Designing an antibody against an AlpA family phage regulatory protein

A tryptophan in a short helix near the N-terminus is the most distinctive residue of this site on an AlpA family phage regulatory protein from Xanthomonadaceae. The binder is an antibody Fv, numbered sequentially along each chain. All structures and binding outcomes here come from computation, not measurement.

Target: MSAAEKLPWQELAMTAEECGQLWGISGEHFLRTYACKPGFPARLTRKPATWKAGEVVAWRDAHRAGHRNEKGAP

Starting design: VH: QVQLVESGGGVVQPGRSLRLSCAASGFTFSSHNMHWVRQTTGKGLEWVAIINSNGDIEYYADSVKGRLTISRDNSKNTLYLQMNSLRVEDTALYYCARSSRKSPESLLTPEIWGQGTMVTVSS VL: DIQMTQSPSTLSASVGDRVTITCRASQSVSSFLAWYQQKPGKAPNLLIYKASSLQSGVPSRFSGSGSGTEFTLTISSLQPDDFATYYCQQQYSLLTFGQGTRVEIK

Structure prediction before any mutation:
Amino acid sequence: MSAAEKLPWQELAMTAEECGQLWGISGEHFLRTYACKPGFPARLTRKPATWKAGEVVAWRDAHRAGHRNEKGAP
Amino acid sequence: QVQLVESGGGVVQPGRSLRLSCAASGFTFSSHNMHWVRQTTGKGLEWVAIINSNGDIEYYADSVKGRLTISRDNSKNTLYLQMNSLRVEDTALYYCARSSRKSPESLLTPEIWGQGTMVTVSS
Amino acid sequence: DIQMTQSPSTLSASVGDRVTITCRASQSVSSFLAWYQQKPGKAPNLLIYKASSLQSGVPSRFSGSGSGTEFTLTISSLQPDDFATYYCQQQYSLLTFGQGTRVEIK
């Protein structure tokens, strides 16, 4: 599906706390663990810090265990 | 404590306009995406539109594009629906709803709803 | 558009019964699915978000499961307060509700 066509959730901003929910962690934990990683999506805004939802979910999906079943496969 | 109160509904003829309002209280209105959802006996629940927290992103159901416009005034804690070129099939109970902010999978989930305002379009 | 189909459309059950309502999406919606309860004259009330997460204040007899195209709402032991119409709703591609399932006590 194209991100621009009918996927409004992808275009909306998420706070650090909301991003943390992708991994079941707090916003503070997300900031320490994921937001600082090389290649993690850039912030959409700084004050408050937010990220574009589609970019964060795509990053998670590209870095999940078992992506090609080489490491961390279930 | 969280409350959404819709107003502005009424009976109008086809082709006319109405403006619905939704007064929000008990939460930080400017931090939430907001919806209009309508309900009829025949079609059940039908999503109408969403507007993001700062008002610069809007999406509409195909059935209302070009006729209905969602907007918000964060200084007044109010959501609006401008309804133009009304048709009989726009007859419905119109709900204002606040989106969840719990996860990306629920970022658009209408979690807190008003009681609705009735719009009847008939000749 | 993603179409959401619920079954059954109407369900008669007794207090204490285990009730299962299904919702099928015309294409994958991942876990972008919510369940609502609506009583006559009232607005819908969110029960389940993210397919299986229980909304705060909702009794634990309600549960949700599924992902992709097939989802289930279960009421483990039906109570008199559970007479209502239940809707599923996807928010992966725009927002679409199922047609509803009316639960009647018999």

The starting design is the first lead, and each new design is built from and compared with the current lead.

1. Would heavy-chain L107F be a step backward? This CDR-H3 leucine packs against target L12. Prediction: yes, binding worsens greatly. No reliable pose emerges, but a rigid aromatic ring may fit poorly where leucine sat.

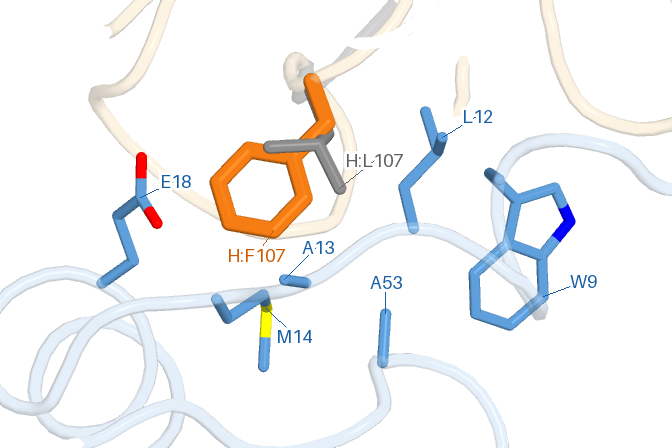
Heavy-chain L107F overlaid on the earlier pose near target L12 and M14, with the old side chain gray, the new one orange and target residues blue. Only one of the repeated predictions is pictured each time, with dashes for its possible hydrogen bonds; only those that persist from model to model count as bonds in the text.

2. Should I prioritize light-chain Y92H? This CDR-L3 tyrosine rests against target L7 and W9, with a backbone hydrogen bond to W9. Prediction: no, binding falls. The new contacts are uncertain, though a smaller, more polar ring probably covers these hydrophobic residues less well.

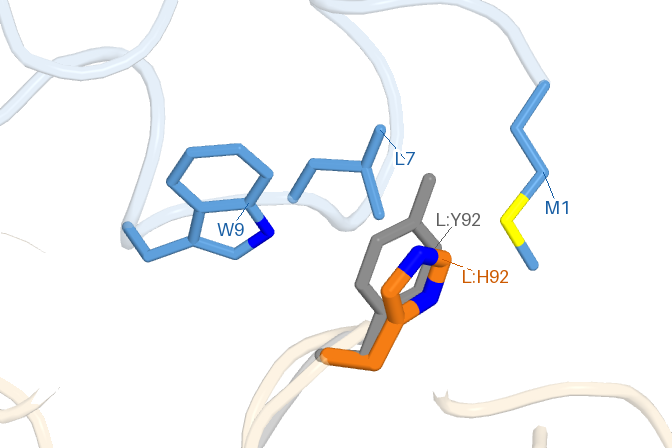
Light-chain Y92H overlaid on the earlier pose beside target L7 and W9.

3. True or false: heavy-chain L107V would outperform the current lead. The leucine, again, touches target L12. Prediction: false, it underperforms. Its placement is unresolved. Valine may be too short, which together with L107F suggests that shape matters as well as hydrophobicity.

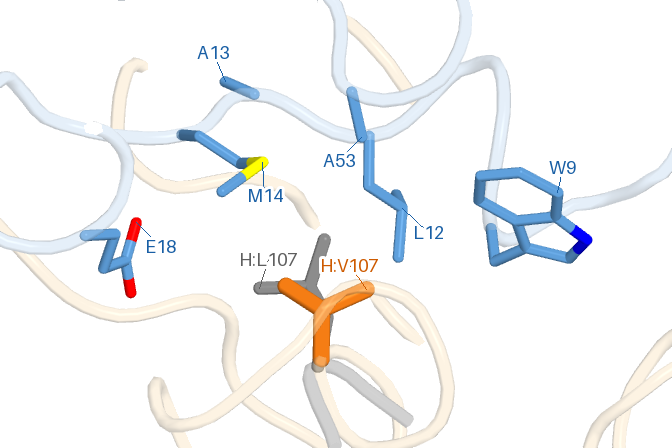
Heavy-chain L107V near target W9, L12 and M14.

4. How does light-chain L94E affect the favourability of binding? This CDR-L3 leucine lies against target P8. Prediction: it drops sharply. The complex cannot be modelled reliably, but a carboxylate would plausibly shed water beside the proline ring with little in return.

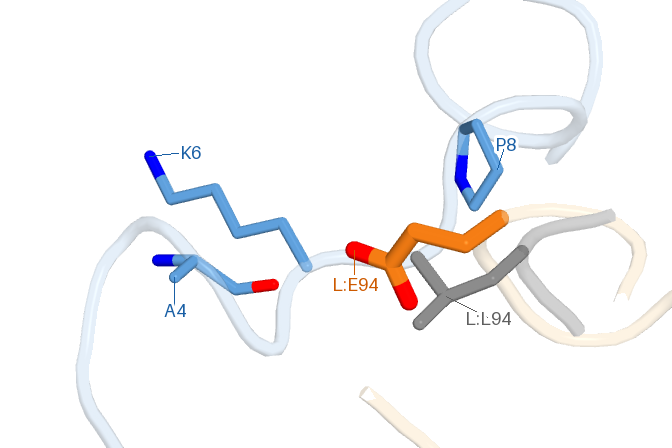
Light-chain L94E near target K6 and P8.

5. Would heavy-chain I57V set the binder back? This CDR-H2 isoleucine only grazes target E11. Prediction: yes, binding worsens. No dependable structure results, and so faint an original contact does not explain the loss.

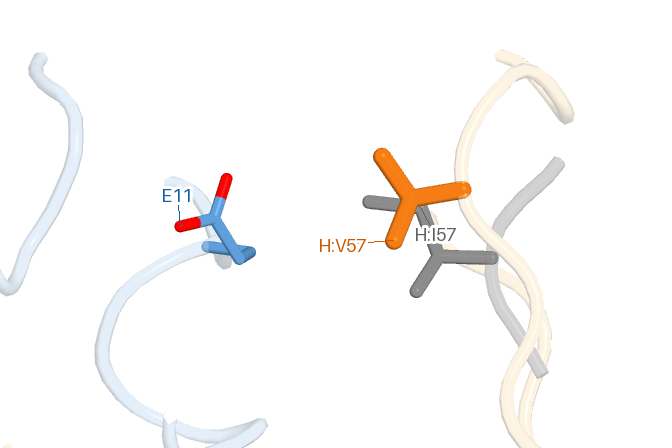
Heavy-chain I57V beside target E11.

6. Should I prioritize heavy-chain N33E with Y59V? N33 in CDR-H1 brushes target L12, while Y59 in CDR-H2 packs against target P8. Prediction: no, binding falls. The pose is uncertain. Either adding charge near a leucine or removing a ring from the proline could be responsible.

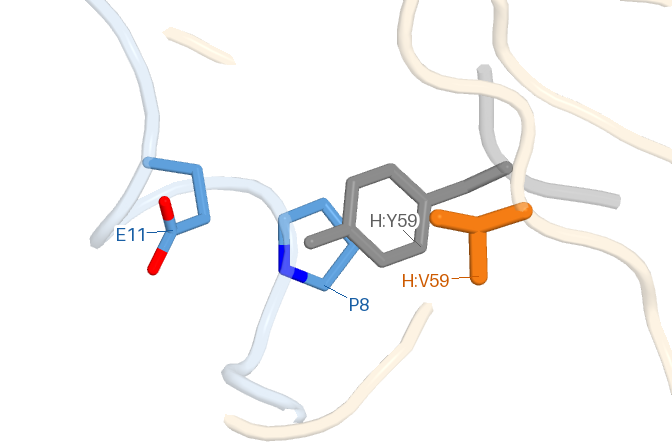
Heavy-chain Y59V near target P8 and E11.

7. True or false: heavy-chain R101F would beat the current lead. This CDR-H3 arginine lightly touches target T15 and E18. Prediction: false, it does worse. Its contacts cannot be assigned, but phenylalanine offers neither hydrogen bond donors nor positive charge to this polar, acidic patch.

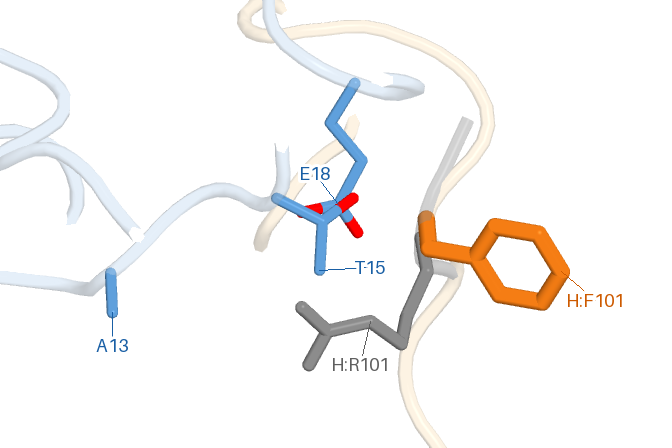
Heavy-chain R101F overlaid on the earlier pose near target A13, T15 and E18.

8. What does light-chain F32I do to the favourability of binding? This CDR-L1 phenylalanine packs against target W9. Prediction: it goes far down. No trustworthy pose is found. A branched aliphatic side chain probably cannot reproduce the broad contact between aromatic rings.

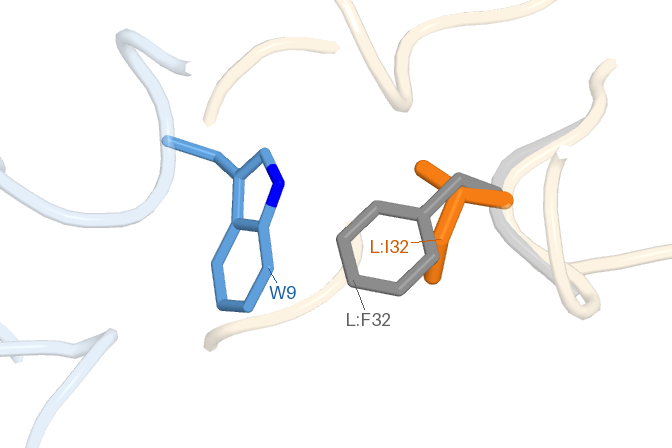
Light-chain F32I overlaid on the earlier pose beside target W9.

9. Would heavy-chain Y59M with light-chain Y92F be a step backward? The first tyrosine meets target P8, and the second meets target L7 and W9. Prediction: yes, binding weakens. With the arrangement unresolved, the cost could lie in the ring lost at 59, the hydroxyl lost at 92, or both.

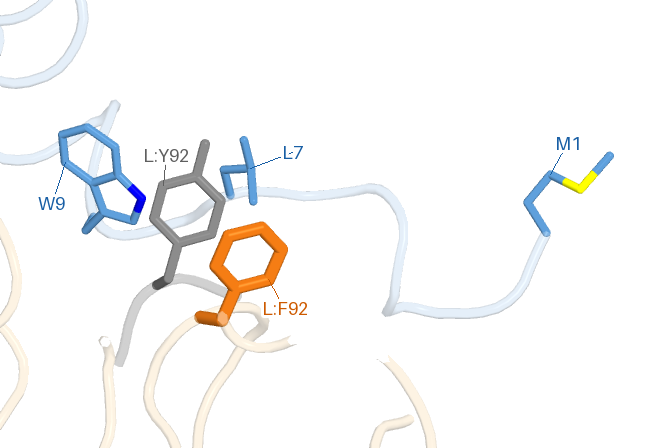
Light-chain Y92F beside target L7 and W9.

10. Is heavy-chain N33I with I57K worth prioritizing? The original residues skim target L12 and E11, respectively. Prediction: no, binding falls. Isoleucine near leucine and lysine near glutamate look complementary, but no credible pose supports either pairing, and the loss is unexplained.

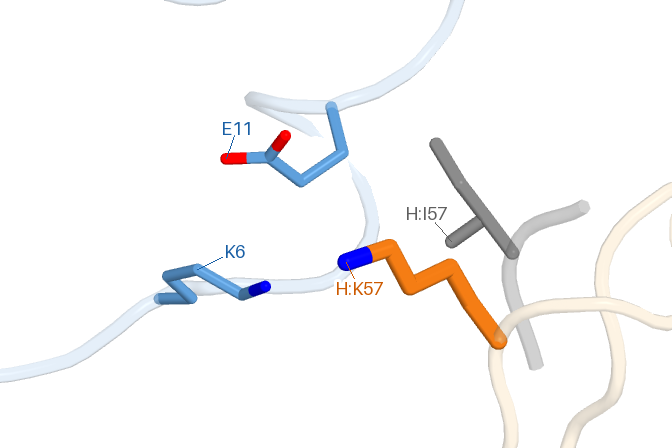
Heavy-chain I57K near target K6 and E11.

11. True or false: heavy-chain L108V with light-chain F32Y would outperform the current lead. L108 in CDR-H3 nestles among target P8, W9 and L12, and F32 touches target W9. Prediction: false, it underperforms. The geometry is in doubt. Valine might leave a gap, or the added hydroxyl might be poorly accommodated.

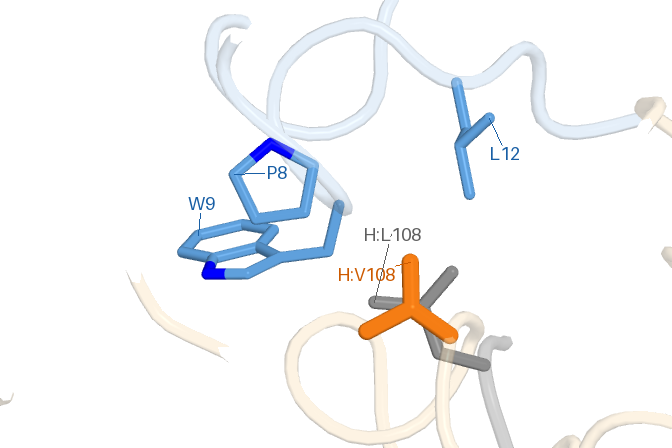
Heavy-chain L108V among target P8, W9 and L12.

12. How is the favourability of binding affected by heavy-chain Y59E? The tyrosine sits against target P8. Prediction: it falls steeply. Although no pose is secure, glutamate likely sacrifices ring packing while bringing negative charge near target E11.

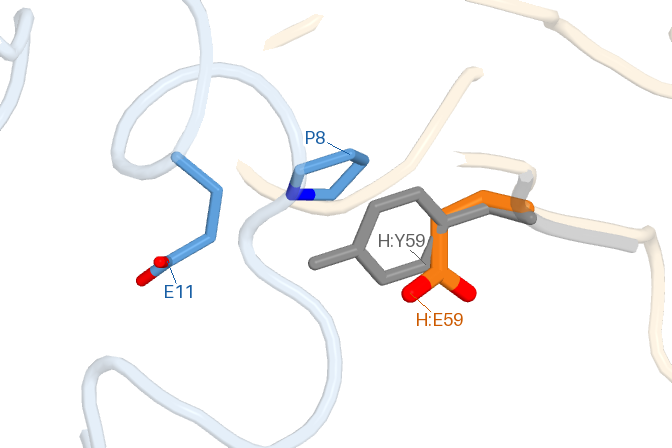
Heavy-chain Y59E overlaid on the earlier pose near target P8 and E11.

13. Would heavy-chain I50V with L107G lose ground? I50 in CDR-H2 makes glancing contact with target L12, which L107 packs against. Prediction: yes, binding worsens. The model leaves the contacts unsettled. Both mutations remove hydrocarbon, probably leaving target L12 less covered.

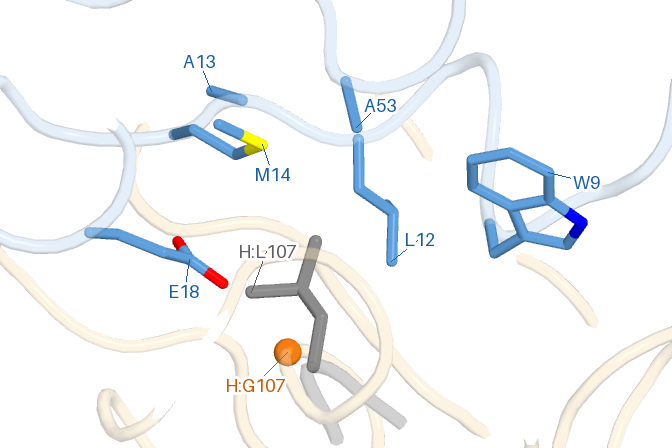
Heavy-chain L107G near target W9, L12 and M14.

14. Should I prioritize heavy-chain Y59N with light-chain L94I? Both original residues press against target P8. Prediction: no, binding falls heavily. There is no convincing pose, but changing both may disrupt the cradle around the proline. Their separate effects are unknown.

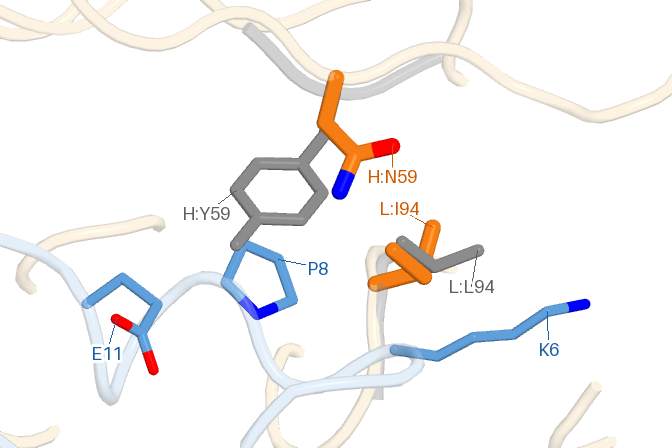
Heavy-chain Y59N and light-chain L94I overlaid on the earlier pose near target K6, P8 and E11.

15. True or false: heavy-chain P104V would outperform the current lead. This CDR-H3 proline packs against target M14, L22 and V57. Prediction: true, by a wide margin. Valine keeps target M14 and L22 and reaches W9, giving up V57. Heavy-chain R101 now hydrogen bonds to the backbone of target A13, and the heavy-chain K102 backbone to target E18. Removing proline's constraint probably lets the loop settle while keeping a hydrophobic side chain in place. This design becomes the current lead.

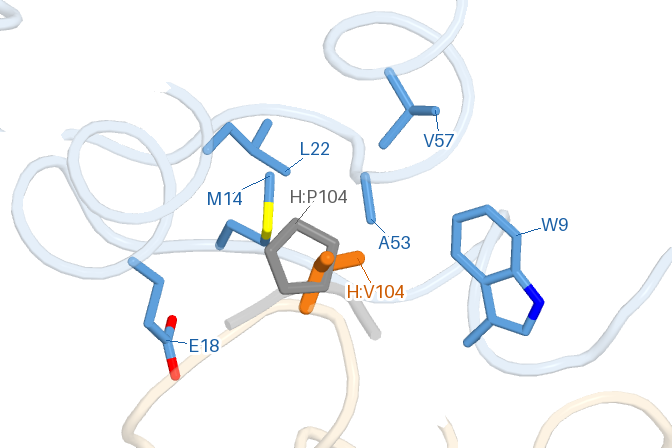
Heavy-chain P104V among target W9, M14, L22 and V57.

16. How does heavy-chain V104I with light-chain L94I affect the favourability of binding? V104 contacts target W9, M14 and L22, and L94 contacts target P8. Prediction: it drops sharply. I104 keeps valine's partners and adds target V57, but I94 scarcely reaches target P8, and the hydrogen bonds from heavy-chain R101 and K102 disappear. Extra bulk may displace CDR-H3, although L94I, also present in design 14, could be the cause. Neither mutation is kept.

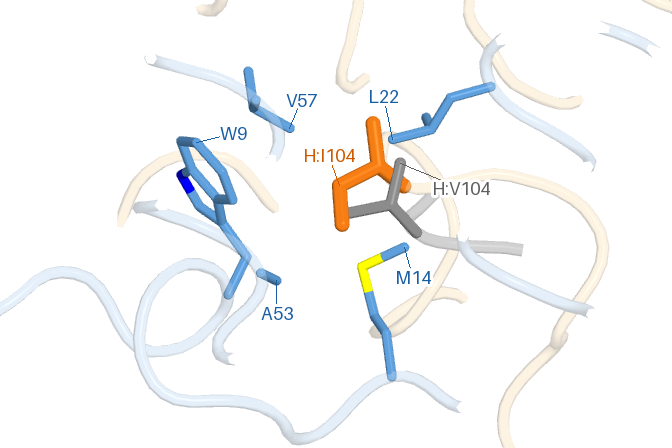
Heavy-chain V104I among target W9, M14, L22 and V57.

17. Would heavy-chain N52S with S103G be a step backward? N52 in CDR-H2 grazes target L12, and S103 in CDR-H3 grazes target E18. Prediction: no, a step forward for binding. S52 remains in marginal contact, the G103 backbone hydrogen bonds to target E18, and light-chain L94 no longer packs against target P8. Glycine's flexibility may help the backbone face the glutamate, but neither mutation is tested alone. Both are carried forward.

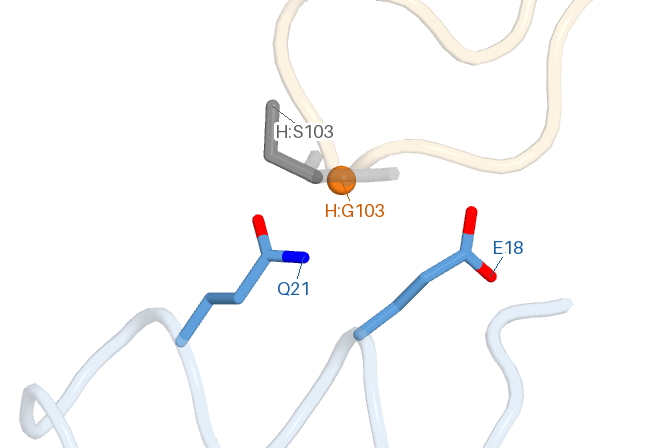
Heavy-chain S103G near target E18 and Q21.

Design 17 is the best overall, carrying heavy-chain N52S, S103G and P104V. It is predicted to bind far better than the start, with moderate confidence in the modelled interface.

Final design: VH: QVQLVESGGGVVQPGRSLRLSCAASGFTFSSHNMHWVRQTTGKGLEWVAIISSNGDIEYYADSVKGRLTISRDNSKNTLYLQMNSLRVEDTALYYCARSSRKGVESLLTPEIWGQGTMVTVSS VL: DIQMTQSPSTLSASVGDRVTITCRASQSVSSFLAWYQQKPGKAPNLLIYKASSLQSGVPSRFSGSGSGTEFTLTISSLQPDDFATYYCQQQYSLLTFGQGTRVEIK

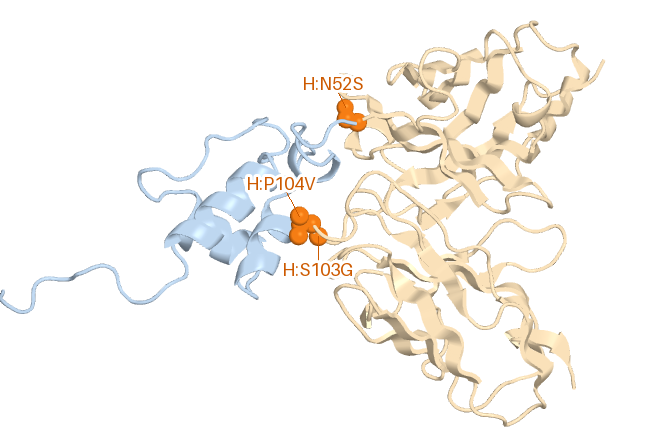
The final complex, with the target pale blue, the binder pale orange and side chains that differ from the start as orange spheres.

The predictions favor close hydrophobic packing around target P8, W9, L12 and M14. That means aromatic rings at heavy-chain 59 against target P8 and at light-chain 32 and 92 against target W9, leucines at heavy-chain 107 and 108 over target L12, and valine at heavy-chain 104 against target W9 and M14. At the rim, heavy-chain N33 and I57 end up packed against target L12 and E11, respectively.

They also favor polar partners for target E18. In the final model, heavy-chain R101 forms a salt bridge with it and hydrogen bonds to the target A13 backbone, while the backbones of heavy-chain K102 and G103 hydrogen bond to the glutamate.

The changes to avoid, on these predictions, are acidic residues beside target P8, replacing the aromatic rings, resizing heavy-chain L107, and losing heavy-chain R101. Light-chain 94 is safest left as leucine, even though its packing fades in the final model.